How do you cover a greasy patch of protein that has charges of both signs around its rim? That is the problem posed by this site on dynein light chain roadblock-type 1, from Entomobryomorpha. It spans a helix and several strands, so a binder faces nonpolar side chains, charged groups and exposed backbone all at once.

The target sequence: MSEKEHKNSGPRIEDLMVVEKVESIIDRISGHKNVEGVIVCDKEGAAIQTTMDNTNTVMYAEGIRNAVIMGTSMVRDCDPTNDLLYIRIGSKKLEMLAHSDPDYLAIVIQSRIKAAKKEVEQNAI

The starting design, an 88-residue minibinder: MKKKEFLEIKYDNLTLFMKITEEDGEVRVDIMGFKSSSSLEDLGFILFIFEIIVKNRDNMEKLIERLEELVKEYKEEGKNITIKRRKE

A model of the two together, with the target as the first chain:
Amino acid sequence: MSEKEHKNSGPRIEDLMVVEKVESIIDRISGHKNVEGVIVCDKEGAAIQTTMDNTNTVMYAEGIRNAVIMGTSMVRDCDPTNDLLYIRIGSKKLEMLAHSDPDYLAIVIQSRIKAAKKEVEQNAI
Amino acid sequence: MKKKEFLEIKYDNLTLFMKITEEDGEVRVDIMGFKSSSSLEDLGFILFIFEIIVKNRDNMEKLIERLEELVKEYKEEGKNITIKRRKE
């Protein structure tokens, strides 16, 4: 039996190549020493790709999505023709980069260089 | 001391204005911009930008070099993309 109608609903070959590029980039980012995680979500907030366990994925994705919602509201209240494009959140130990658009939320979580330096110096010897 | 550079990258429906600063051996990138639509290809481009940022936290000149290399690669693939230094 043919499943041609199911295949017509699937991504095109060009889309599959772009998906493979995105997955490859996520893996490379995740491989860097100070990167704690990379998460990409769809517009419903479900993780499409993640390098973290399920607990951390849900925690960071939900937290960042809430920050994006609040940031978008603030940006639009100041100028209704504007939209939030990017958030950088710096904390004591982590820096988080997030990109938001109507279809995707991309999150990168990285240890801060200063905190990582202090930890290495304290553990040396 | 503190170093600053401003870059503009235009790609497809995306325009990024990047303020890159280096202080005390730490590179910070602040991005502003405009995006009129979304696509999986644009997501891939943003993730390449994030990769460059996270890999070059201690060397602003290398970060900028990698951004220029990324733009060159996209141009060689036939993409409509530019990068230029900006004054504030």

All the structures and binding outcomes here come from computation, and none has been measured. A script chooses the substitutions, and each variant is compared with the parent sequence, meaning the best design so far. Substitutions are always in the binder, which meets the target mainly through its first helix and third strand.

On that helix, Lys55 rests against the target's His32 and lies near its Arg28, another positive charge. Should glutamate be adopted in place of Lys55, the target is predicted to be held more tightly. Glu55 keeps the histidine contact, and the binder's Glu51 now touches and hydrogen-bonds to the same histidine. Relief of charge repulsion is a likely reason for the gain, and Glu55 is carried forward.

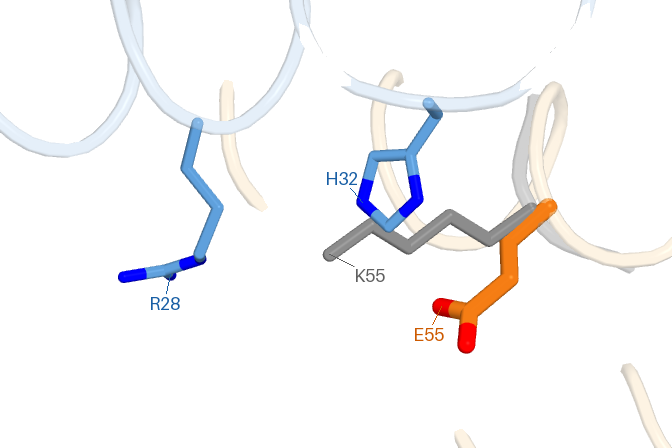
Glutamate in place of Lys55 near target Arg28 and His32, with the old side chain gray, the new one orange and target residues blue. Throughout, dashed lines are the polar contacts of just the one model drawn; the text follows the consensus of the predictions, so the two can differ.

Consider alanine in place of Ile31, a strand residue that leans on the target's Tyr86. Relative to the parent sequence, predicted affinity is lowered. Alanine hardly reaches the ring, and a salt bridge between binder Lys35 and target Asp101 also disappears. The lost nonpolar contact probably matters, and Ile31 stays.

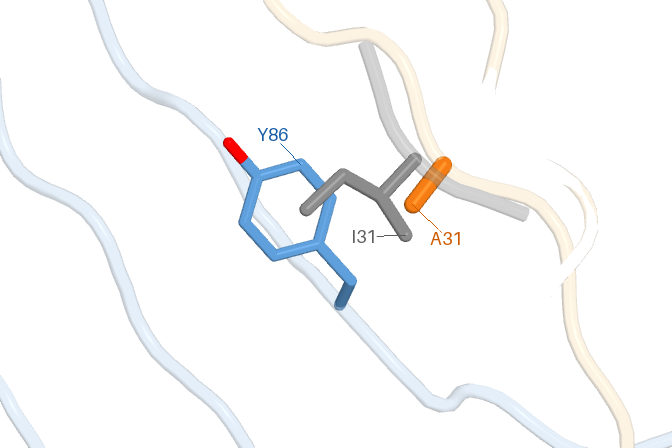
Alanine in place of Ile31, beside target Tyr86.

The next variant has leucine in place of Phe34, phenylalanine in place of Leu47 and leucine in place of Glu55. Phe34 grazes target Leu85, Leu47 nestles against target Ile25, Ile26 and Ile29, and Glu55 meets target His32. If I had to sum up the prediction, it'd be far worse. No reliable binding arrangement emerges. Crowding at position 47 is plausible, but the three effects cannot be separated, and none of the changes is kept.

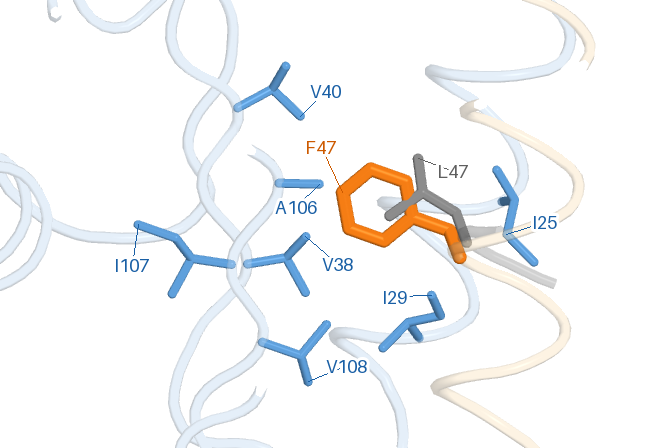
Phenylalanine in place of Leu47, among target residues including Ile25, Ile29 and Val108.

Binder Lys35 forms a salt bridge with target Asp101, while Glu51 pairs with target Arg28, hydrogen-bonds to His32 and touches Ile25 and Ile29. Should we adopt arginine in place of Lys35 and aspartate in place of Glu51, the expected grip on the target is tighter. Arg35 trades the salt bridge for a hydrogen bond to the backbone of target Ser100 and lies against Asp101 and Pro102. Asp51 keeps both polar links with a shorter side chain. Either could be responsible, and both join the parent sequence.

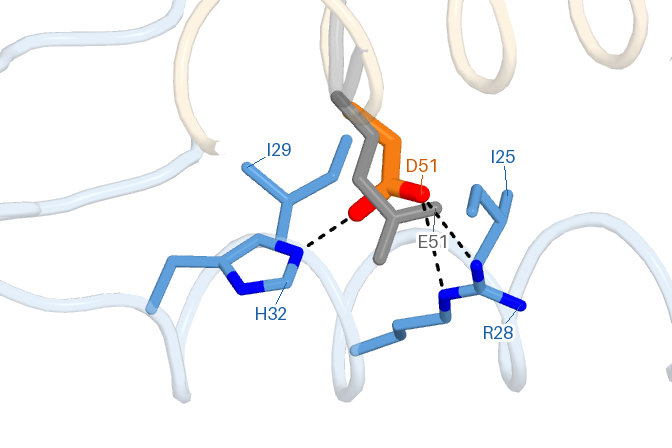
Aspartate in place of Glu51, with target Ile25, Arg28, Ile29 and His32.

Take glutamate in place of Asp12, in a loop, and lysine in place of Met60, in the second helix. Neither original residue has a lasting contact with the target. Computed affinity falls below that of the parent sequence. The replacements make no steady contact either, and small shifts around binder Arg35 do not clearly explain the loss. Both are dropped.

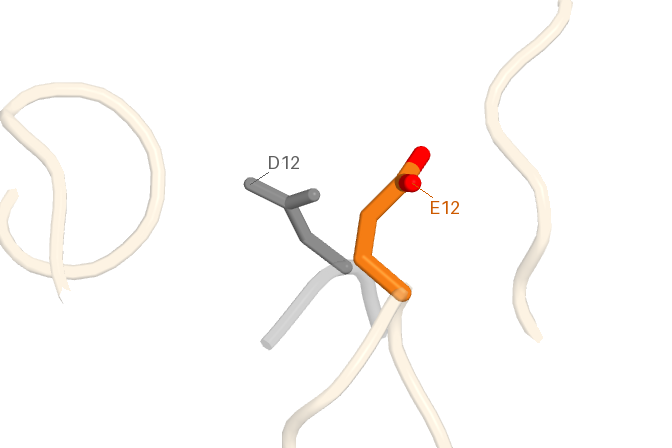
Glutamate in place of Asp12, with no target residue near enough to draw.

Along the first helix, Leu43 touches target Tyr104, Phe50 lies across the target's sheet, and Glu55 meets target His32. My summary of the prediction for phenylalanine in place of Leu43, tyrosine in place of Phe50 and aspartate in place of Glu55 would be much worse. The binder can no longer be placed with confidence. Added bulk in a close-fitting interface may be the trouble, though no single substitution can be blamed here. The parent sequence stands.

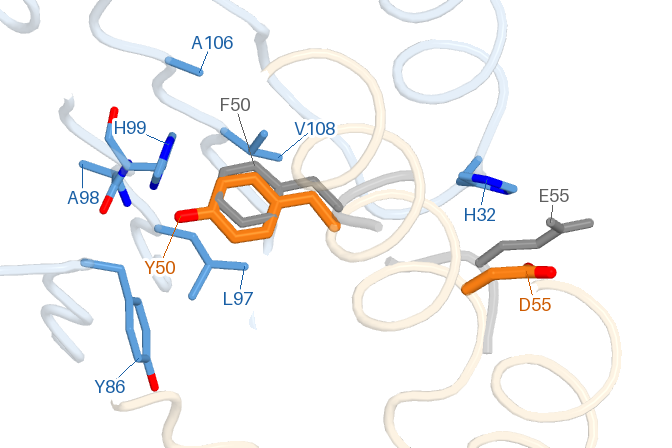
Tyrosine in place of Phe50 and aspartate in place of Glu55, with target residues including His32, Tyr86 and Leu97.

Binder Asp30 makes a salt bridge with target Arg88, whereas Ser39 and Glu41 only brush target Tyr104 and Val18, respectively. Should the binder take glutamine in place of Asp30, glutamine in place of Ser39 and leucine in place of Glu41, the target is predicted to be held far more weakly. The modelled complex is too uncertain to read. Removing the charge that pairs with Arg88 is one possible cause, and all three changes are discarded.

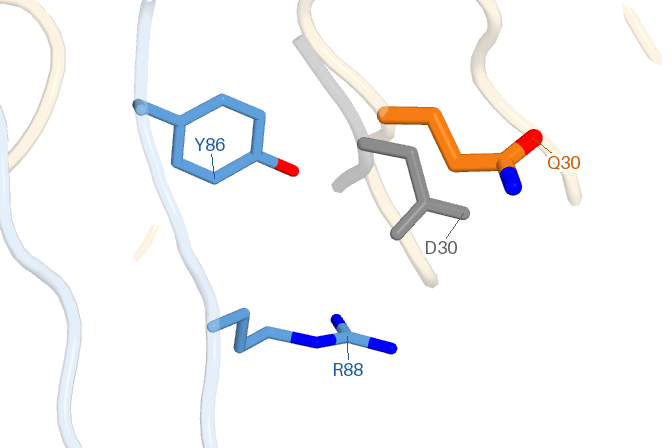
Glutamine in place of Asp30, near target Tyr86 and Arg88.

Consider asparagine in place of Phe50 with proline in place of Glu77. Phe50 covers the target's Tyr86, Leu97, Ala98, His99 and Val108, and Glu77 forms a salt bridge with its Lys21. Predicted affinity drops steeply, with no dependable docking, so neither is kept. Both are suspect: asparagine gives up a broad nonpolar surface, while proline removes a charge and tends to disrupt helices.

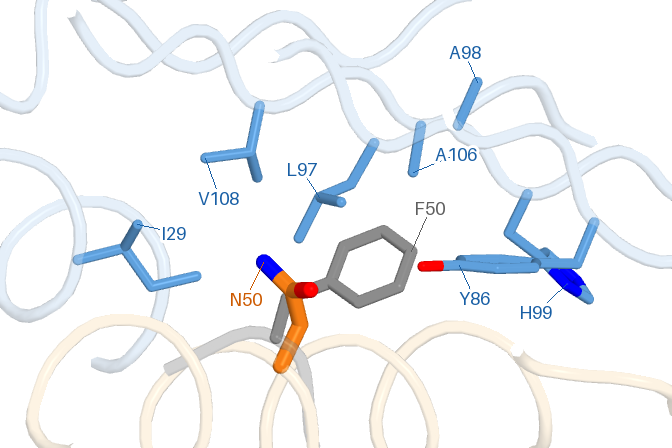
Asparagine in place of Phe50, laid onto the earlier design's pose, with target residues including Tyr86, Leu97 and His99.

Met32, on the third strand, makes only glancing contact with target Leu85. If I had to sum up serine in place of Met32, the computed verdict would be far worse. Serine also skims Leu85, but binder Asp30 loses its salt bridge to target Arg88, and binder Arg35 lets go of target Ser100 and Pro102. The local contact does not explain the result, which may reflect an indirect shift of the strand in this sequence. The variant is set aside.

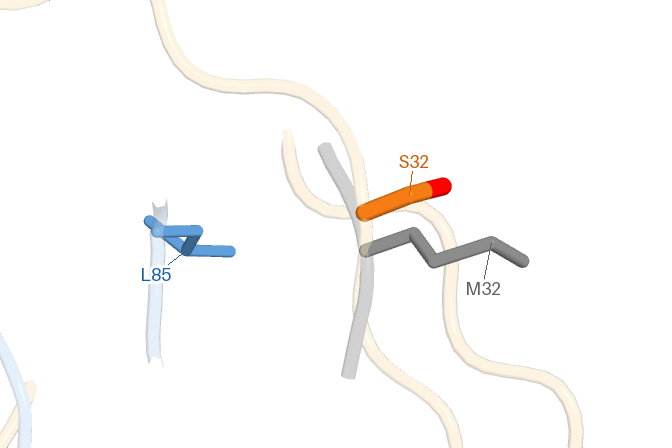
Serine in place of Met32, beside target Leu85.

Binder Arg35 hydrogen-bonds to the backbone of target Ser100. Val54 touches target His32, Val35 and Gln110, with a backbone hydrogen bond to that glutamine. Should lysine in place of Arg35 and isoleucine in place of Val54 be adopted, a far weaker hold is predicted. Lys35 returns to pairing with target Asp101 and Ile54 reaches target Leu97, but both hydrogen bonds vanish. So do the backbone bond from binder Val29 to target Tyr86 and the salt bridge from binder Glu26 to target Arg112. The pair may nudge the binder out of alignment, and it is not retained.

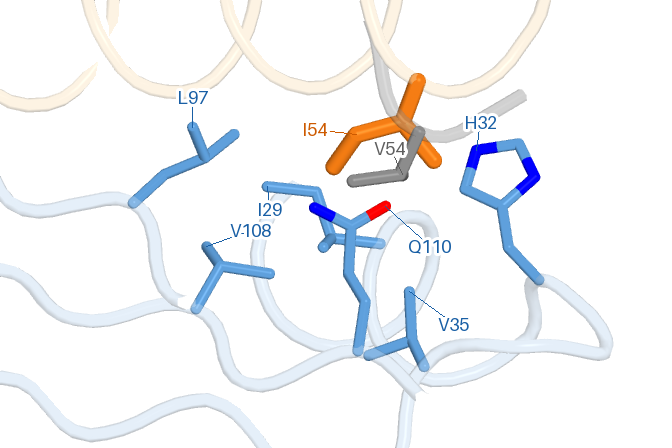
Isoleucine in place of Val54, with target residues including His32, Val35, Leu97 and Gln110.

Now take tyrosine in place of Phe50 on its own, where the original ring lies against the target's sheet around Leu97 and Val108. Relative to the parent sequence, modelled affinity is greatly lowered, and no convincing complex forms. Tyrosine adds only a hydroxyl group, which suggests that this spot has neither room nor a partner for a polar tip. Phe50 stays.

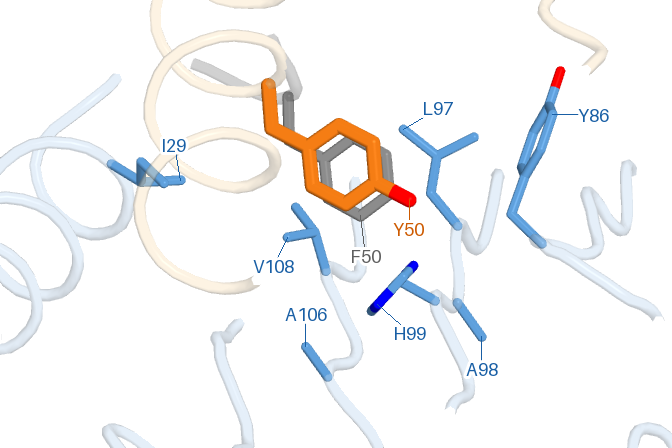
Tyrosine in place of Phe50, among target residues including Ile29, Tyr86, Leu97 and Val108.

Another variant puts asparagine in place of Asp42, alanine in place of Gly44 and aspartate in place of Phe48. Asp42 has no stable target contact, Gly44 scarcely meets target Val22, and Phe48 rests on target Lys21 and Ile25. In a word, the prediction is better. Asp48 still touches Ile25 and gains a salt bridge with target Arg28. Ala44 lightly brushes the target's helix, and Asn42 remains uninvolved. The new charge pair and alanine's preference for helices could both contribute, and all three substitutions go forward together.

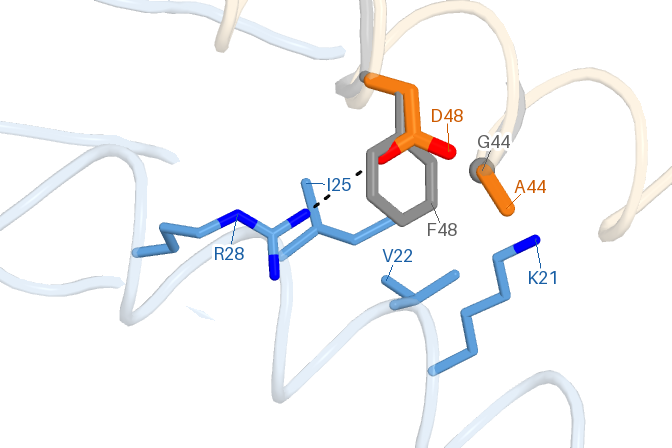
Aspartate in place of Phe48 and alanine in place of Gly44, with target Lys21, Val22, Ile25 and Arg28.

In this parent sequence, Arg35 engages target Asp83, Ser100 and Asp101, Glu41 lies against target Val18, and Leu47 sits among the isoleucines of the target's helix. Should we adopt asparagine in place of Arg35, alanine in place of Glu41 and phenylalanine in place of Leu47, the target is expected to be held much more loosely. The binder's position becomes uncertain, and the set is rejected. Phenylalanine at 47 again accompanies a large loss, although the shorter side chains at 35 and 41 could also be responsible.

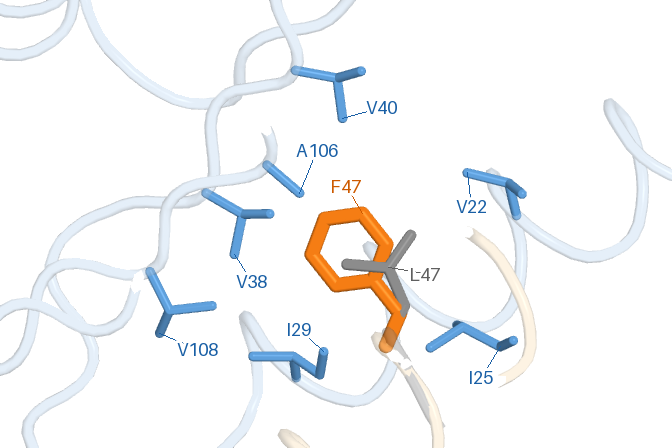
Phenylalanine in place of Leu47, with target residues including Val22, Ile25 and Ile29.

Consider phenylalanine in place of Asp30 and tyrosine in place of Asp51. These aspartates pair with the target's Arg88 and Arg28, respectively, and Asp51 also hydrogen-bonds to its His32. Predicted affinity is sharply reduced, leaving no trustworthy structure to inspect. Exchanging small acids for large neutral rings probably costs both charge pairing and fit. The aspartates remain.

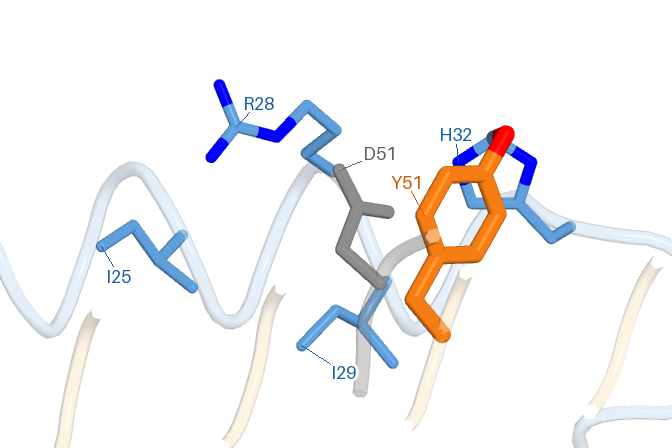
Tyrosine in place of Asp51, with target Ile25, Arg28, Ile29 and His32.

Ser38, in the loop before the binder's first helix, touches target Asp101 and hydrogen-bonds to target Asp103. Summed up briefly, glutamine in place of Ser38 is predicted to be far worse. Gln38 lies against target Pro102 and Asp103 without that hydrogen bond, and another, from binder Tyr74 to target Lys21, is lost too. Glutamine seems too long to do serine's job, so Ser38 is kept.

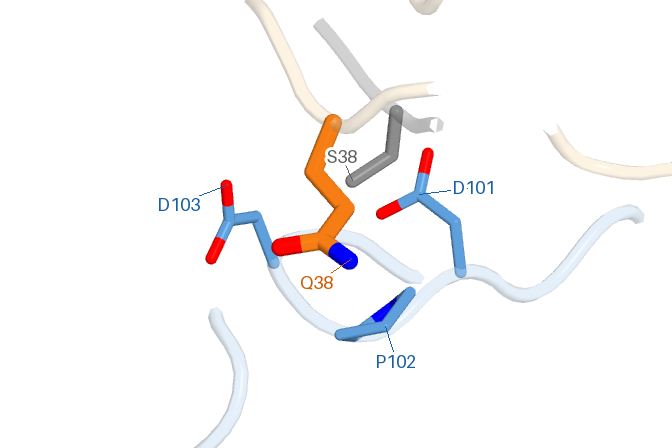
Glutamine in place of Ser38, beside target Asp101, Pro102 and Asp103.

Met18, on the binder's second strand, has no persistent target contact, and Met32 just grazes target Leu85. Should leucine in place of Met18 and serine in place of Met32 be adopted, the target is predicted to be held more tightly. The contacts are essentially unchanged and offer no explanation. Serine alone fares far worse in an earlier parent sequence, so its effect appears to depend on context, perhaps Leu18 or the intervening helix substitutions. Both changes are carried forward.

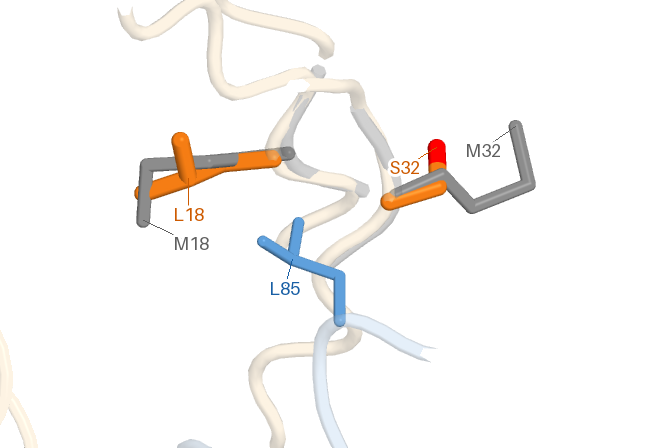
Serine in place of Met32 and leucine in place of Met18, with target Leu85.

Take lysine in place of Leu47, whose side chain fits against target Ile25, Ile26 and Ile29. Computed affinity falls far below that of the parent sequence, and the binder finds no well-defined position. The likely cost is burying a charge among nonpolar groups that cannot compensate for the water it sheds. Leu47 stays.

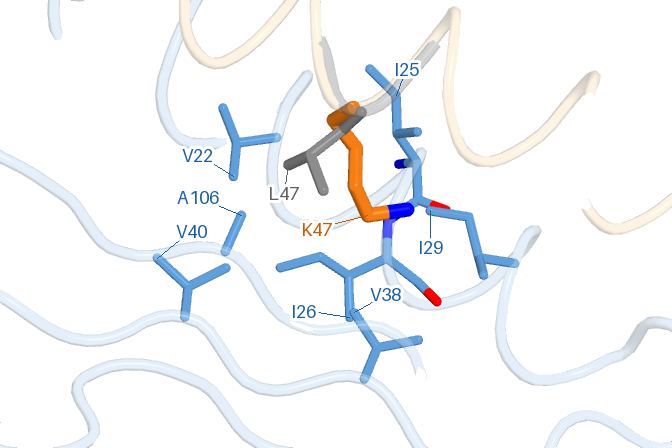
Lysine in place of Leu47, laid onto the earlier design's pose, with target residues including Ile25, Ile26 and Ile29.

Binder Val29 makes a backbone hydrogen bond to target Tyr86. If I had to sum up lysine in place of Val29, it'd be much worse in the model. The bond disappears, leaving only faint contact, and the salt bridges from binder Glu26 and Asp30 to target Arg112 and Arg88 go with it. Valine favors strand geometry, so it may help hold this stretch of backbone in position. It is retained.

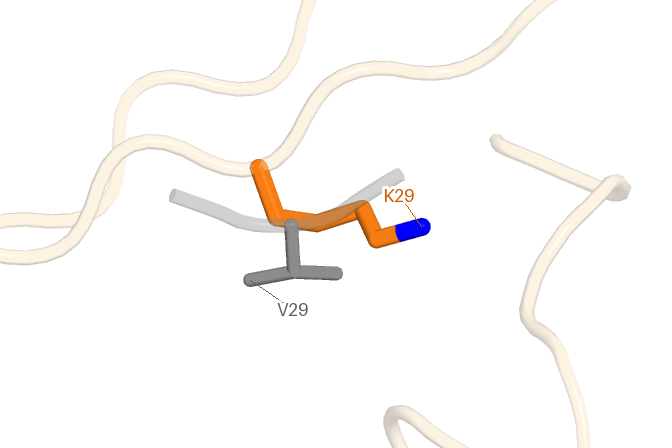
Lysine in place of Val29, with no target residue close enough to be shown.

Binder Ile46 touches target His99, Leu47 meets the target's helical isoleucines, and Asp51 links to target Arg28 and His32. Should the binder carry methionine in place of Ile46, glycine in place of Leu47 and asparagine in place of Asp51, its predicted hold is far weaker. No credible bound arrangement remains. Glycine removes a nonpolar side chain and can loosen a helix, while asparagine removes a charge, so several causes are plausible. None of these changes is adopted.

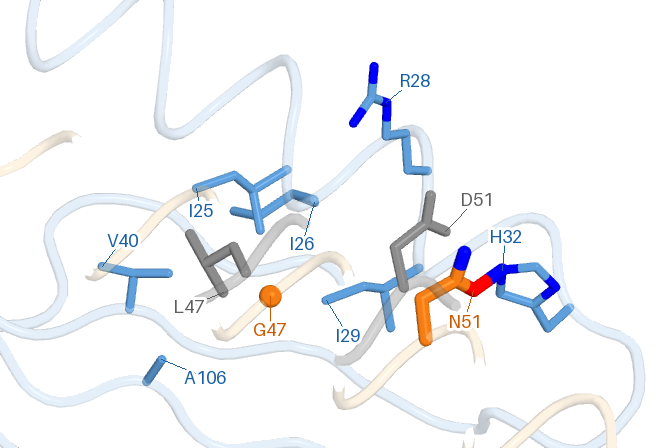
Asparagine in place of Asp51 and glycine in place of Leu47, with target residues including Ile25, Arg28, Ile29 and His32.

The best design overall is: MKKKEFLEIKYDNLTLFLKITEEDGEVRVDISGFRSSSSLENLAFILDIFDIIVENRDNMEKLIERLEELVKEYKEEGKNITIKRRKE

It carries Leu18, Ser32, Arg35, Asn42, Ala44, Asp48, Asp51 and Glu55. It is predicted to bind far better than the starting design, and its interface is modelled with confidence.

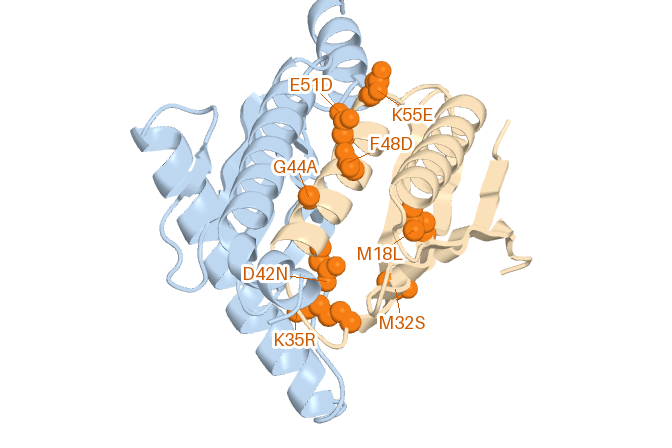
The whole final complex, with the target pale blue, the binder pale orange and side chains that differ from the start as orange spheres.

The predictions favor a nonpolar center on the binder's first helix: leucine at 47 against the target's isoleucines and phenylalanine at 50 against its sheet, flanked by binder Leu40, Leu43, Ile46, Ile53 and Val54. Beside that center they favor acidic side chains at 48, 51 and 55, facing the target's Lys21, Arg28 and His32. Of those acidic substitutions, only Glu55 is tested alone.

Along the binder's third strand, the favored pattern is valine at 29 with its backbone bonded to target Tyr86, isoleucine at 31 against that tyrosine, and aspartate at 30 opposite target Arg88. Arginine at 35 and a small hydrogen-bonding serine at 38 engage the target from Ser100 to Asp103. The clearest things to avoid, by these predictions, are a positive charge at 47 or 55, an added hydroxyl at 50, lysine at 29, a much smaller side chain at 31 and a long one at 38.